User: The target is a CopG-like ribbon-helix-helix domain-containing protein from unclassified Richelia.

Target sequence: MEQFEPELNGGSLSGICPPRVTVTLSEEVHQELTKWAENKERTVANLLSYIATKAVKEHQEDLAAHEKSKKNE

Starting binder: MSARMRRRLRLAREARNGRRVTVPISRRVARGLRRIARHPSREHRRVLRAAPFESEAAAALTYFIMRELDRQ

Co-folded model of the target and the binder:
């Protein structure tokens, strides 16, 4: 009997869960991401995690470049 | 306004009845998204106004998803 998999929101209220961000995407956007994720052999969630990481990294690099320019004045 | 920005705004508005995707991210990335969302660029603000978002991090990530699709 294995029709039952109760692991979501179980009896554990640990505060050590990794953070999650929930986005709501139009069906058109979701379909495009699904195709892209399939081409990269990833899940949509994994692809979005990559996008988030890349965007933050790029932003931090832009800030660092700006800070360096100010420091040389 | 460019065709890409018009598409972004339409897609953001259509997300109101869209599909929810939960994304695991690191604490560092989550903080970074929230920081970006507090000080959005002009184009980022247009997307943020087009639809309600569940959080500042979700709003920022939604904008970057749209931007990445445009880059493809």
């Amino acid at each position: 009997m294995e029709q039952f998999e109760p692991e979501l929101n179980g009896g554990s209220l640990s505060g050590i869960c990794p953070p999650r961000v929930t986005v709501t995407l139009s069906e058109e956007v979701h379909q495009e991401l699904t195709k892209w994720a399939e081409n990269k052999e990833r899940t949509v969630a994994n692809l979005l995690s990559y996008i988030a990481t890349k965007a933050v990294k790029e932003h931090q690099e832009d800030l660092a470049a700006h800070e360096k320019s100010k420091k040389n004045e | 306004m460019s065709a890409r920005m018009r598409r972004r705004l339409r897609l953001a508005r259509e997300a109101r009845n869209g599909r929810r995707v939960t994304v695991p991210i690191s604490r560092r990335v989550a903080r970074g998204l929230r920081r970006i969302a507090r000080h959005p660029s002009r184009e980022h603000r247009r997307v943020l106004r087009a639809a309600p978002f569940e959080s500042e991090a979700a709003a920022a990530l939604t904008y970057f998803i749209m931007r990445e699709l445009d880059r493809q």

All structures and changes in binding discussed here are computed, not measured.

Might the binder's V21→T/L61→W variant be expected to bind more poorly?

Advisor: Yes, poorer binding is expected, so the starting design remains the current lead. Binder T21 keeps valine's contacts. Binder W61 still touches target A52 but shifts from target V23 to V21 and L48, while binder P24 loses its hydrogen bond to target S49. Added polarity or bulk may suit this hydrophobic patch poorly.

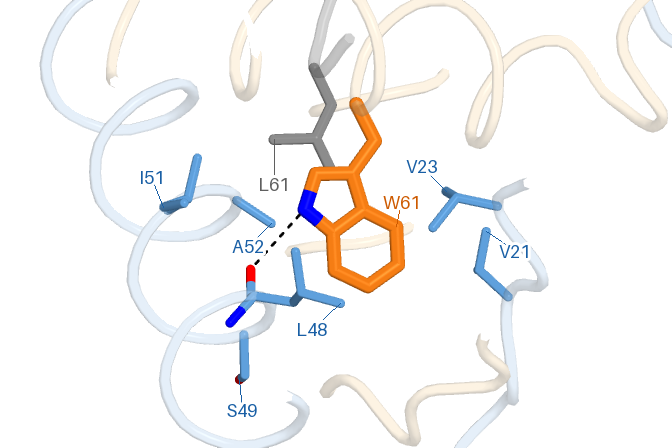
L61→W with target V21, V23, L48 and A52, showing the old side chain in gray, the new in orange and target residues in blue. These views use one predicted model apiece and draw its polar contacts as dashes; the text counts only contacts that most of the models share.

User: With I25→L/L48→M/E56→P, would binding get stronger?

Advisor: Yes, it is predicted to strengthen, and this becomes the current lead. Binder L25 keeps the backbone hydrogen bond to target P19 and the contact with target V21, and also reaches target S49. That may help, though the other substitutions, both without steady target contact, could contribute.

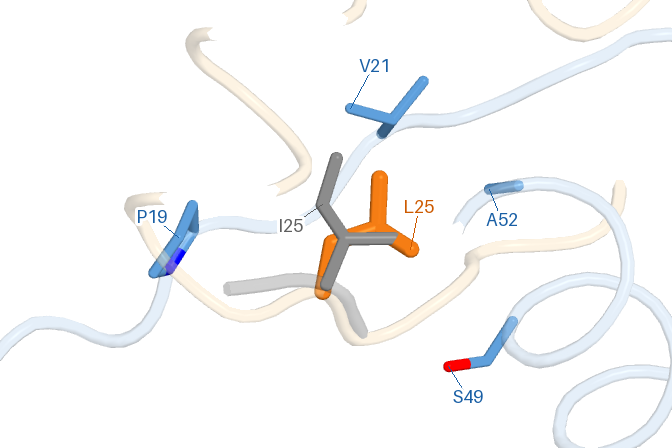
I25→L with target P19, V21, S49 and A52.

User: Give a verdict on R10→Y/R35→L: tighter, looser or the same?

Advisor: Tighter, by prediction, and both carry forward. Binder Y10 gives up a salt bridge to target E28, while binder R8 gains one to target E32. Binder position 35 has no steady contact before or after, so the gain has no clear explanation.

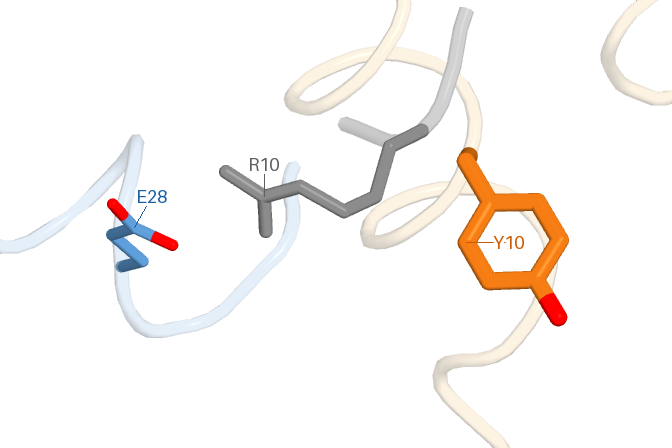
R10→Y with target E28.

User: For R19→A/R20→I/A30→E/R67→K, which way does binding move?

Advisor: Downward in the model, so the lead stays. Binder positions 19 and 67 lose their salt bridges to target E27 and E58, respectively, and binder I20 only grazes the target strand. Lost charge pairing is a plausible cause.

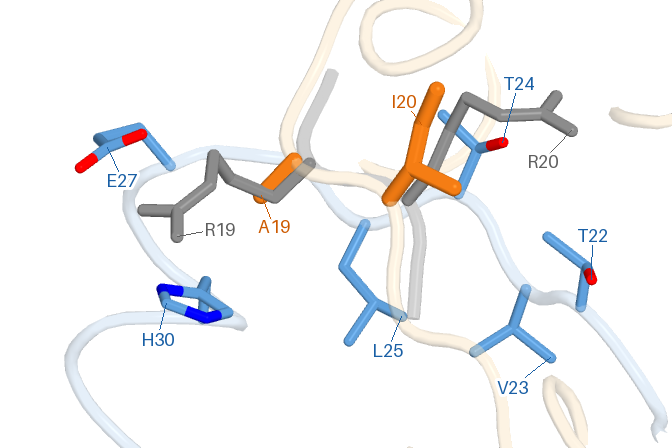
R19→A/R20→I with target T22, T24, L25, E27 and H30.

User: Does L11→E/R20→D/L25→I/F64→W bind less or more avidly than the current lead?

Advisor: Less avidly, the prediction says, so it is dropped. Binder E11 places a negative charge near target E28, and binder R67 loses its salt bridge as binder W64 reaches target E58. These costs may outweigh the new hydrogen bond from binder D20 to target T24.

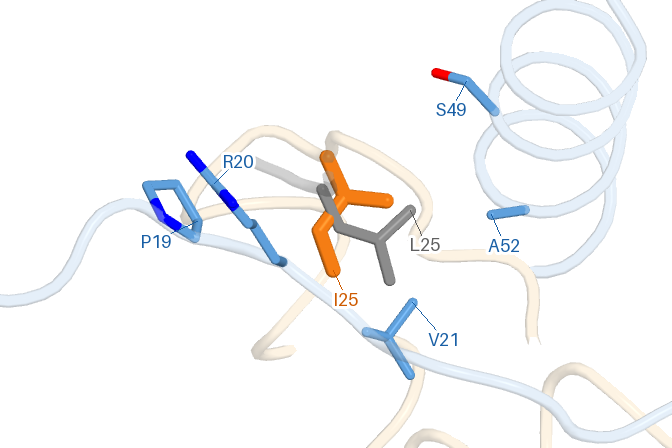
L25→I with target P19, V21, S49 and A52.

User: Is V21→F/L61→K/R71→W a weaker or stronger partner?

Advisor: Far weaker, as predicted, and it is discarded. No reliable bound arrangement emerges. In the lead, binder V21 nestles against target V44, A45 and L48, and binder L61 against target V21, V23 and A52. A large ring and a charge probably fit these nonpolar sites badly.

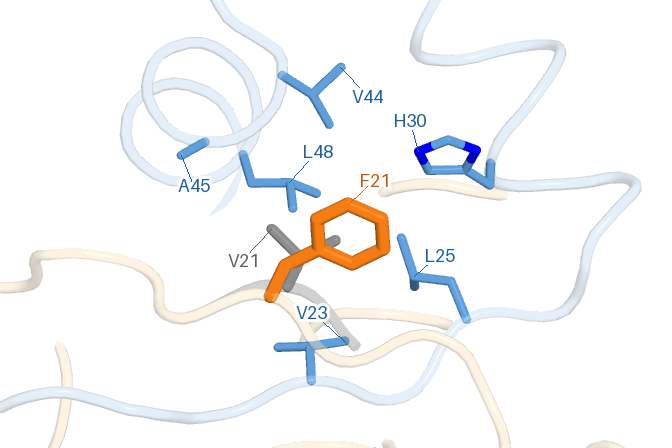
V21→F with target V23, V44, A45 and L48.

User: Might L33→I/A58→L/L61→R be expected to bind more poorly?

Advisor: Yes, much poorer binding is expected, and the lead stands. The candidate cannot be placed with confidence. Binder position 61 again brings a charge to a hydrophobic site, a likely cause, though the other substitutions could also disturb packing.

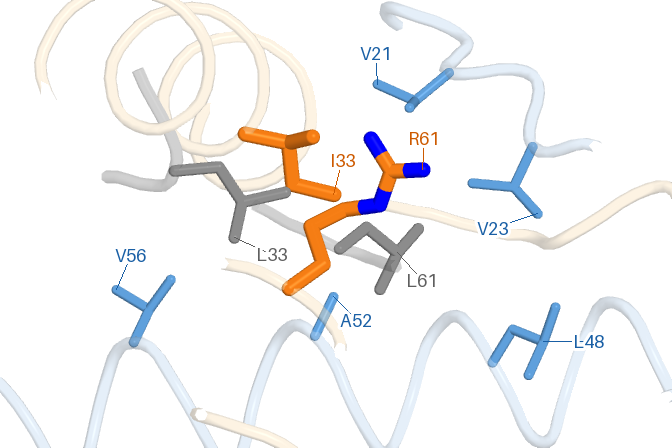
L61→R/L33→I laid onto the lead's pose, with target V21, V23, L48, A52 and V56.

User: If the binder carried I65→R/R71→K, would binding get stronger?

Advisor: No, it should weaken greatly, so neither is kept. How this candidate would sit is uncertain. Binder I65 lies against target L33 and L48 in the lead, and burying arginine there seems costlier than exchanging positive residues at binder position 71.

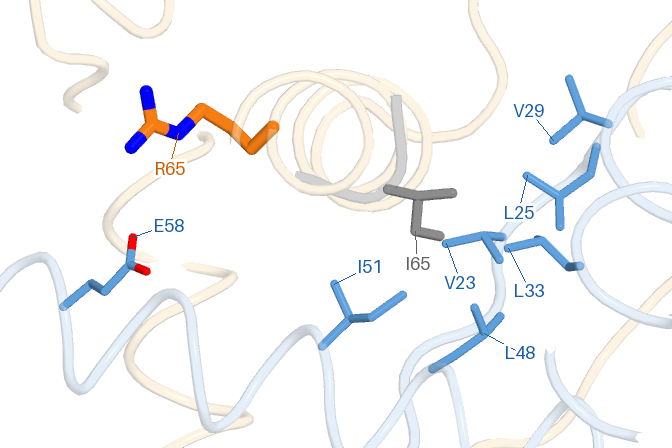
I65→R laid onto the lead's pose, with target L25, V29, L33, L48 and I51.

User: What is the verdict on R19→Q/L61→F/L69→I?

Advisor: Looser binding is predicted, leaving the lead unchanged. Binder Q19 trades the salt bridge to target E27 for a hydrogen bond to target H30, and binder I69 misses target W36. Binder F61 adds contact with target L48, apparently without compensating.

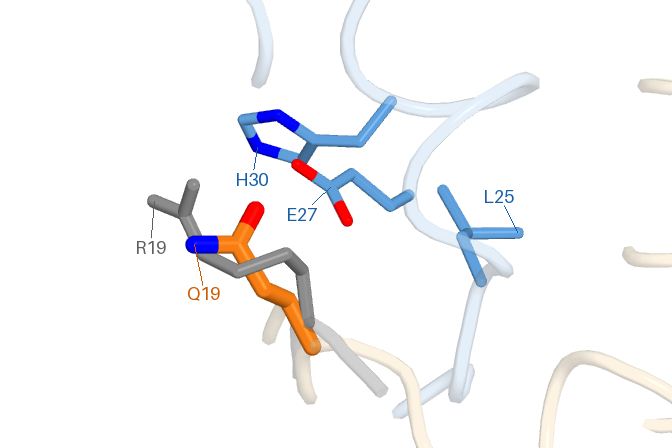
R19→Q with target L25, E27 and H30.

User: In which direction, if any, does A30→V/Q72→F move binding?

Advisor: Downward, by computation, so both are set aside. Binder V30 only brushes target P19, where alanine sits snugly, and binder F72 loses glutamine's contact with target W36. Larger hydrophobic side chains do not seem to improve packing here.

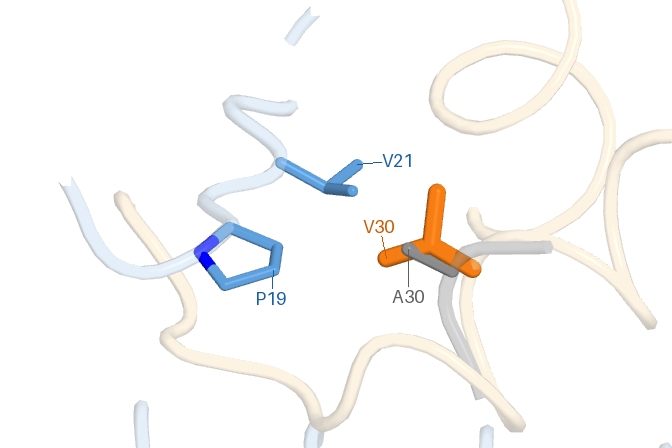
A30→V with target P19 and V21.

User: Does L11→P/V29→I bind less or more avidly?

Advisor: About equally avidly in the model, so the lead is retained. Binder I29 keeps target A52 and T53 and adds target V56. Binder P11 has no steady contact, but the lead's leucine has little to lose.

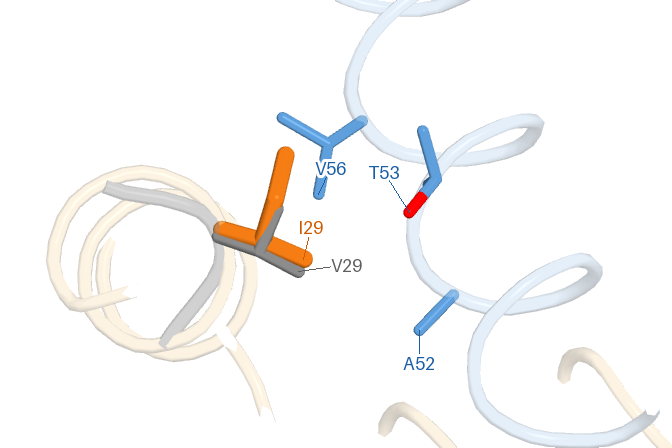
V29→I with target A52, T53 and V56.

User: Is A15→Q/V21→Q/R67→H/R71→H a weaker or stronger partner?

Advisor: Weaker, the prediction suggests, and it is not adopted. Binder Q21 hydrogen-bonds to target H30 but leaves target A45 and L48, and neither histidine keeps arginine's salt bridge to target E58. Those losses may outweigh binder Q15's new hydrogen bond to the backbone of target T24.

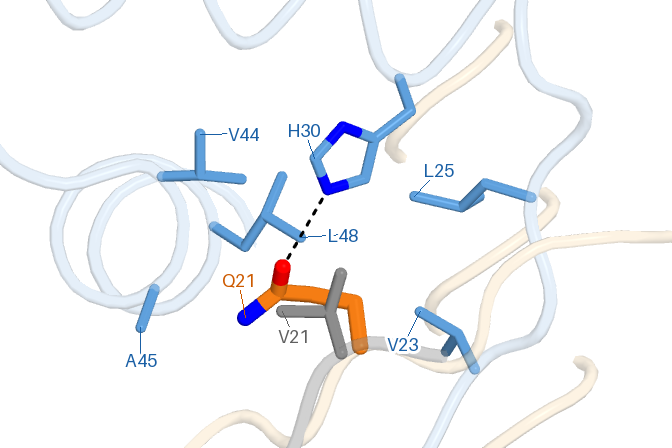
V21→Q with target H30, V44, A45 and L48.

User: Might L11→Q/I65→M/R67→A/R71→Q bind more poorly?

Advisor: Yes, poorer binding is expected, so the lead holds. Binder Q11 gains hydrogen bonds to target T24 and S26, and binder M65 extends its packing to target V29. However, binder positions 67 and 71 again let go of target E58, suggesting that this pairing matters.

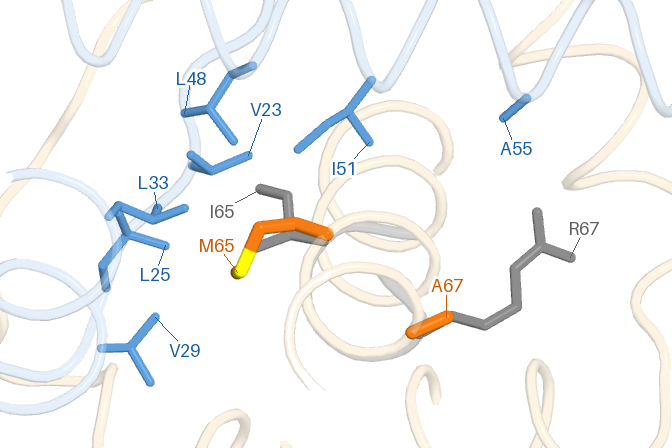
I65→M/R67→A with target V29, L33, L48 and A55.

User: Would R19→K/L61→K/F64→L strengthen binding?

Advisor: No, it is predicted to weaken sharply, and the candidate is dropped. There is no trustworthy complex to inspect. Each candidate so far with a positive charge at binder position 61 fares this way, which implicates charge burial without isolating it.

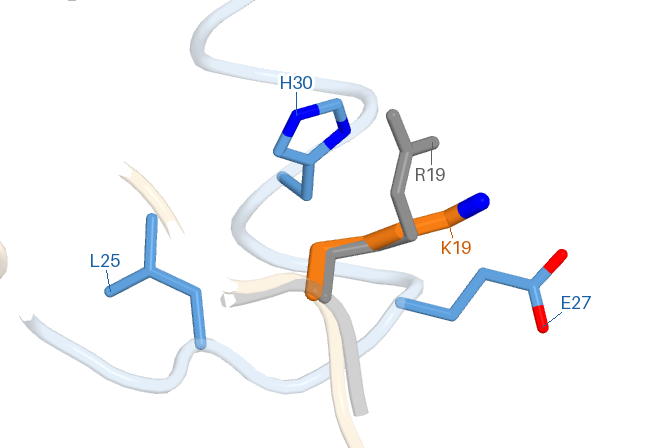
R19→K with target L25, E27 and H30.

User: Is binding with L11→M/L25→I tighter, looser or the same?

Advisor: About the same, as computed, so the lead stays. Binder M11 makes no lasting contact. Binder I25 keeps its backbone hydrogen bond and trades packing against target S49 and A52 for target P19, suggesting that either side chain suits this loop.

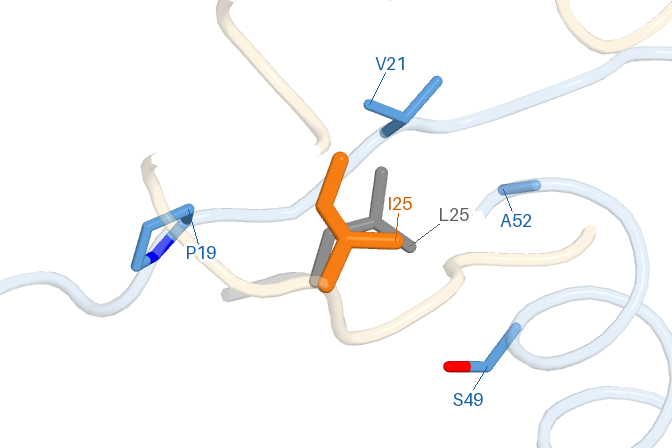
L25→I with target P19, V21, S49 and A52.

User: For A37→G/H44→L, what is the direction of any change?

Advisor: Upward: predicted binding improves, making this the current lead. Neither position, in the binder's second and third helices, steadily touches the target before or after. The contacts do not explain the gain; an effect on the binder's own fold is possible.

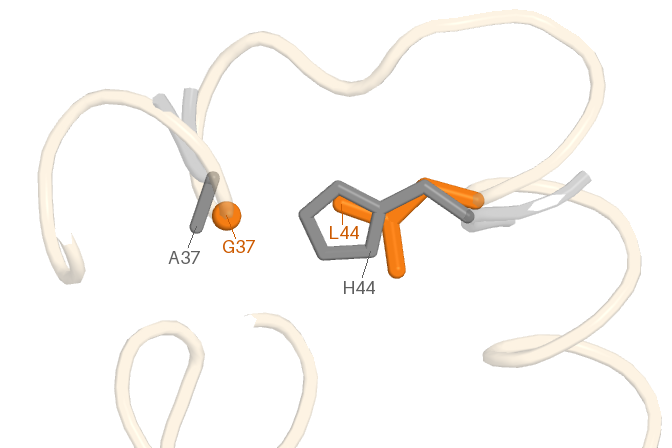
A37→G/H44→L, with no target residue close enough to draw.

User: Does R8→Y/Y10→R/L25→V/P56→E bind less or more avidly?

Advisor: More avidly, by prediction, and all four carry forward. Binder R10 regains its salt bridge to target E28. Binder V25 packs against target P19 alone, and neighboring binder P24 gains a backbone hydrogen bond to target S49. Binder Y8 and E56 lack steady contacts. Since an earlier improvement removes the same salt bridge, it cannot simply take the credit.

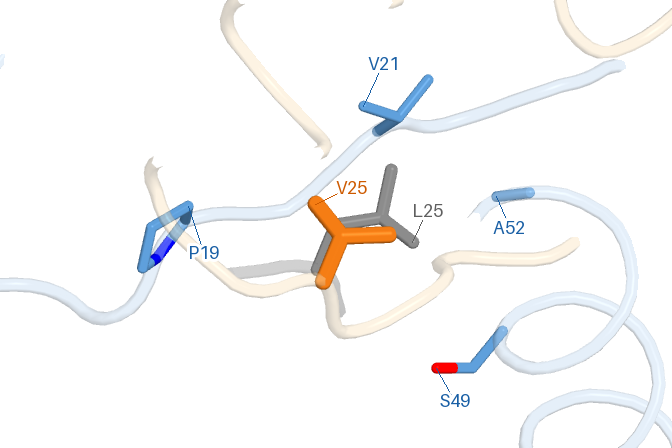
L25→V with target P19, V21, S49 and A52.

User: Is A15→Q/I36→K a weaker or stronger partner?

Advisor: Weaker in the model, so neither is kept. Binder position 15 shifts from target L25 to T24, and binder K36 loses isoleucine's packing against target H59. Lost nonpolar contact may be responsible, although binder L35 and R38 now reach that histidine.

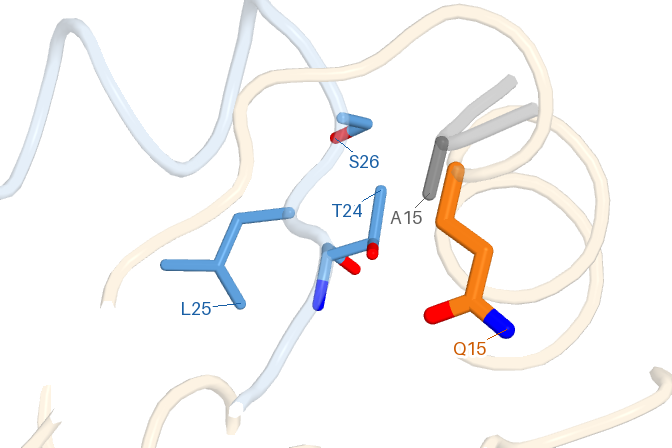
A15→Q with target T24, L25 and S26.

User: Might A15→V/V29→A/L33→V be expected to bind more poorly?

Advisor: Yes, far poorer binding is expected, and the lead stands. Binder V15 keeps target L25 and adds target T24, but the shortened binder A29 and V33 only skim the target helix bearing A52, T53 and V56. Looser packing between these helices is the likely cost.

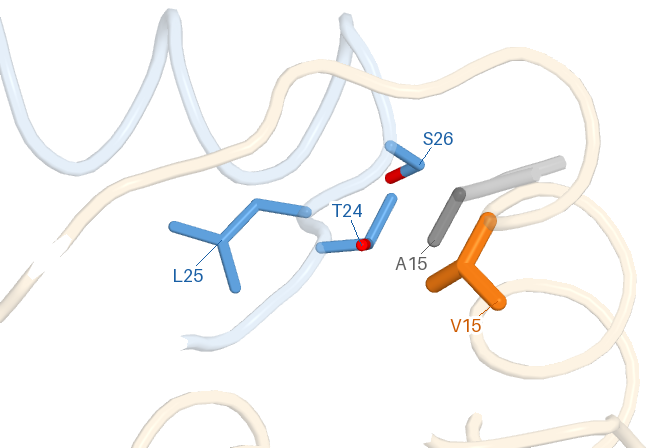
A15→V with target T24, L25 and S26.

User: Which design is best overall, and what does this target want?

Advisor: The current lead is best, with predicted binding far better than the start's. Its net substitutions are R8→Y/I25→V/R35→L/A37→G/H44→L/L48→M.

Final binder: MSARMRRYLRLAREARNGRRVTVPVSRRVARGLRLIGRHPSRELRRVMRAAPFESEAAAALTYFIMRELDRQ

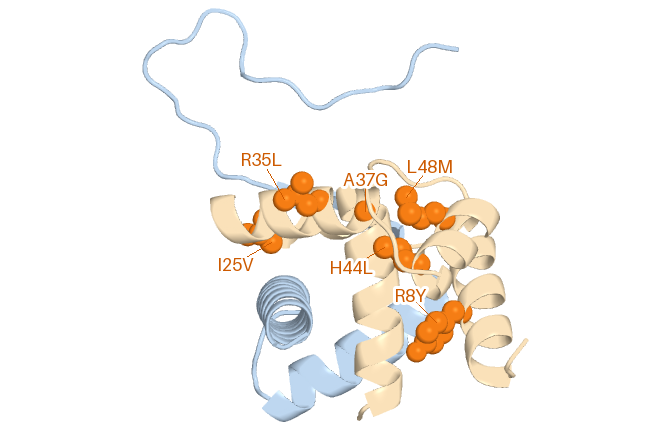
The final complex, with the target pale blue, the binder pale orange and side chains that differ from the start as orange spheres.

The predictions favor backbone pairing of binder positions 19, 21, 23 and 25 with target L25, V23, V21 and P19, respectively. Around this they favor a core of medium-sized aliphatic side chains: binder V21 and V23 against target L48, binder L61 against target V21, V23 and A52, and binder I65 and L69 against target L33, with the latter also reaching target W36. Binder position 25 appears to accept valine, leucine or isoleucine, while binder positions 29 and 33 seem to need enough bulk to reach target A52, T53 and V56. At the edge, the predictions favor binder R67 and R71 beside target E58.

They disfavor positive charge at binder positions 61 and 65, aromatic rings at 21 and 61, polar residues at 21, and shortening 29 and 33 together. Because every candidate combines substitutions, each preference for a single position remains an inference.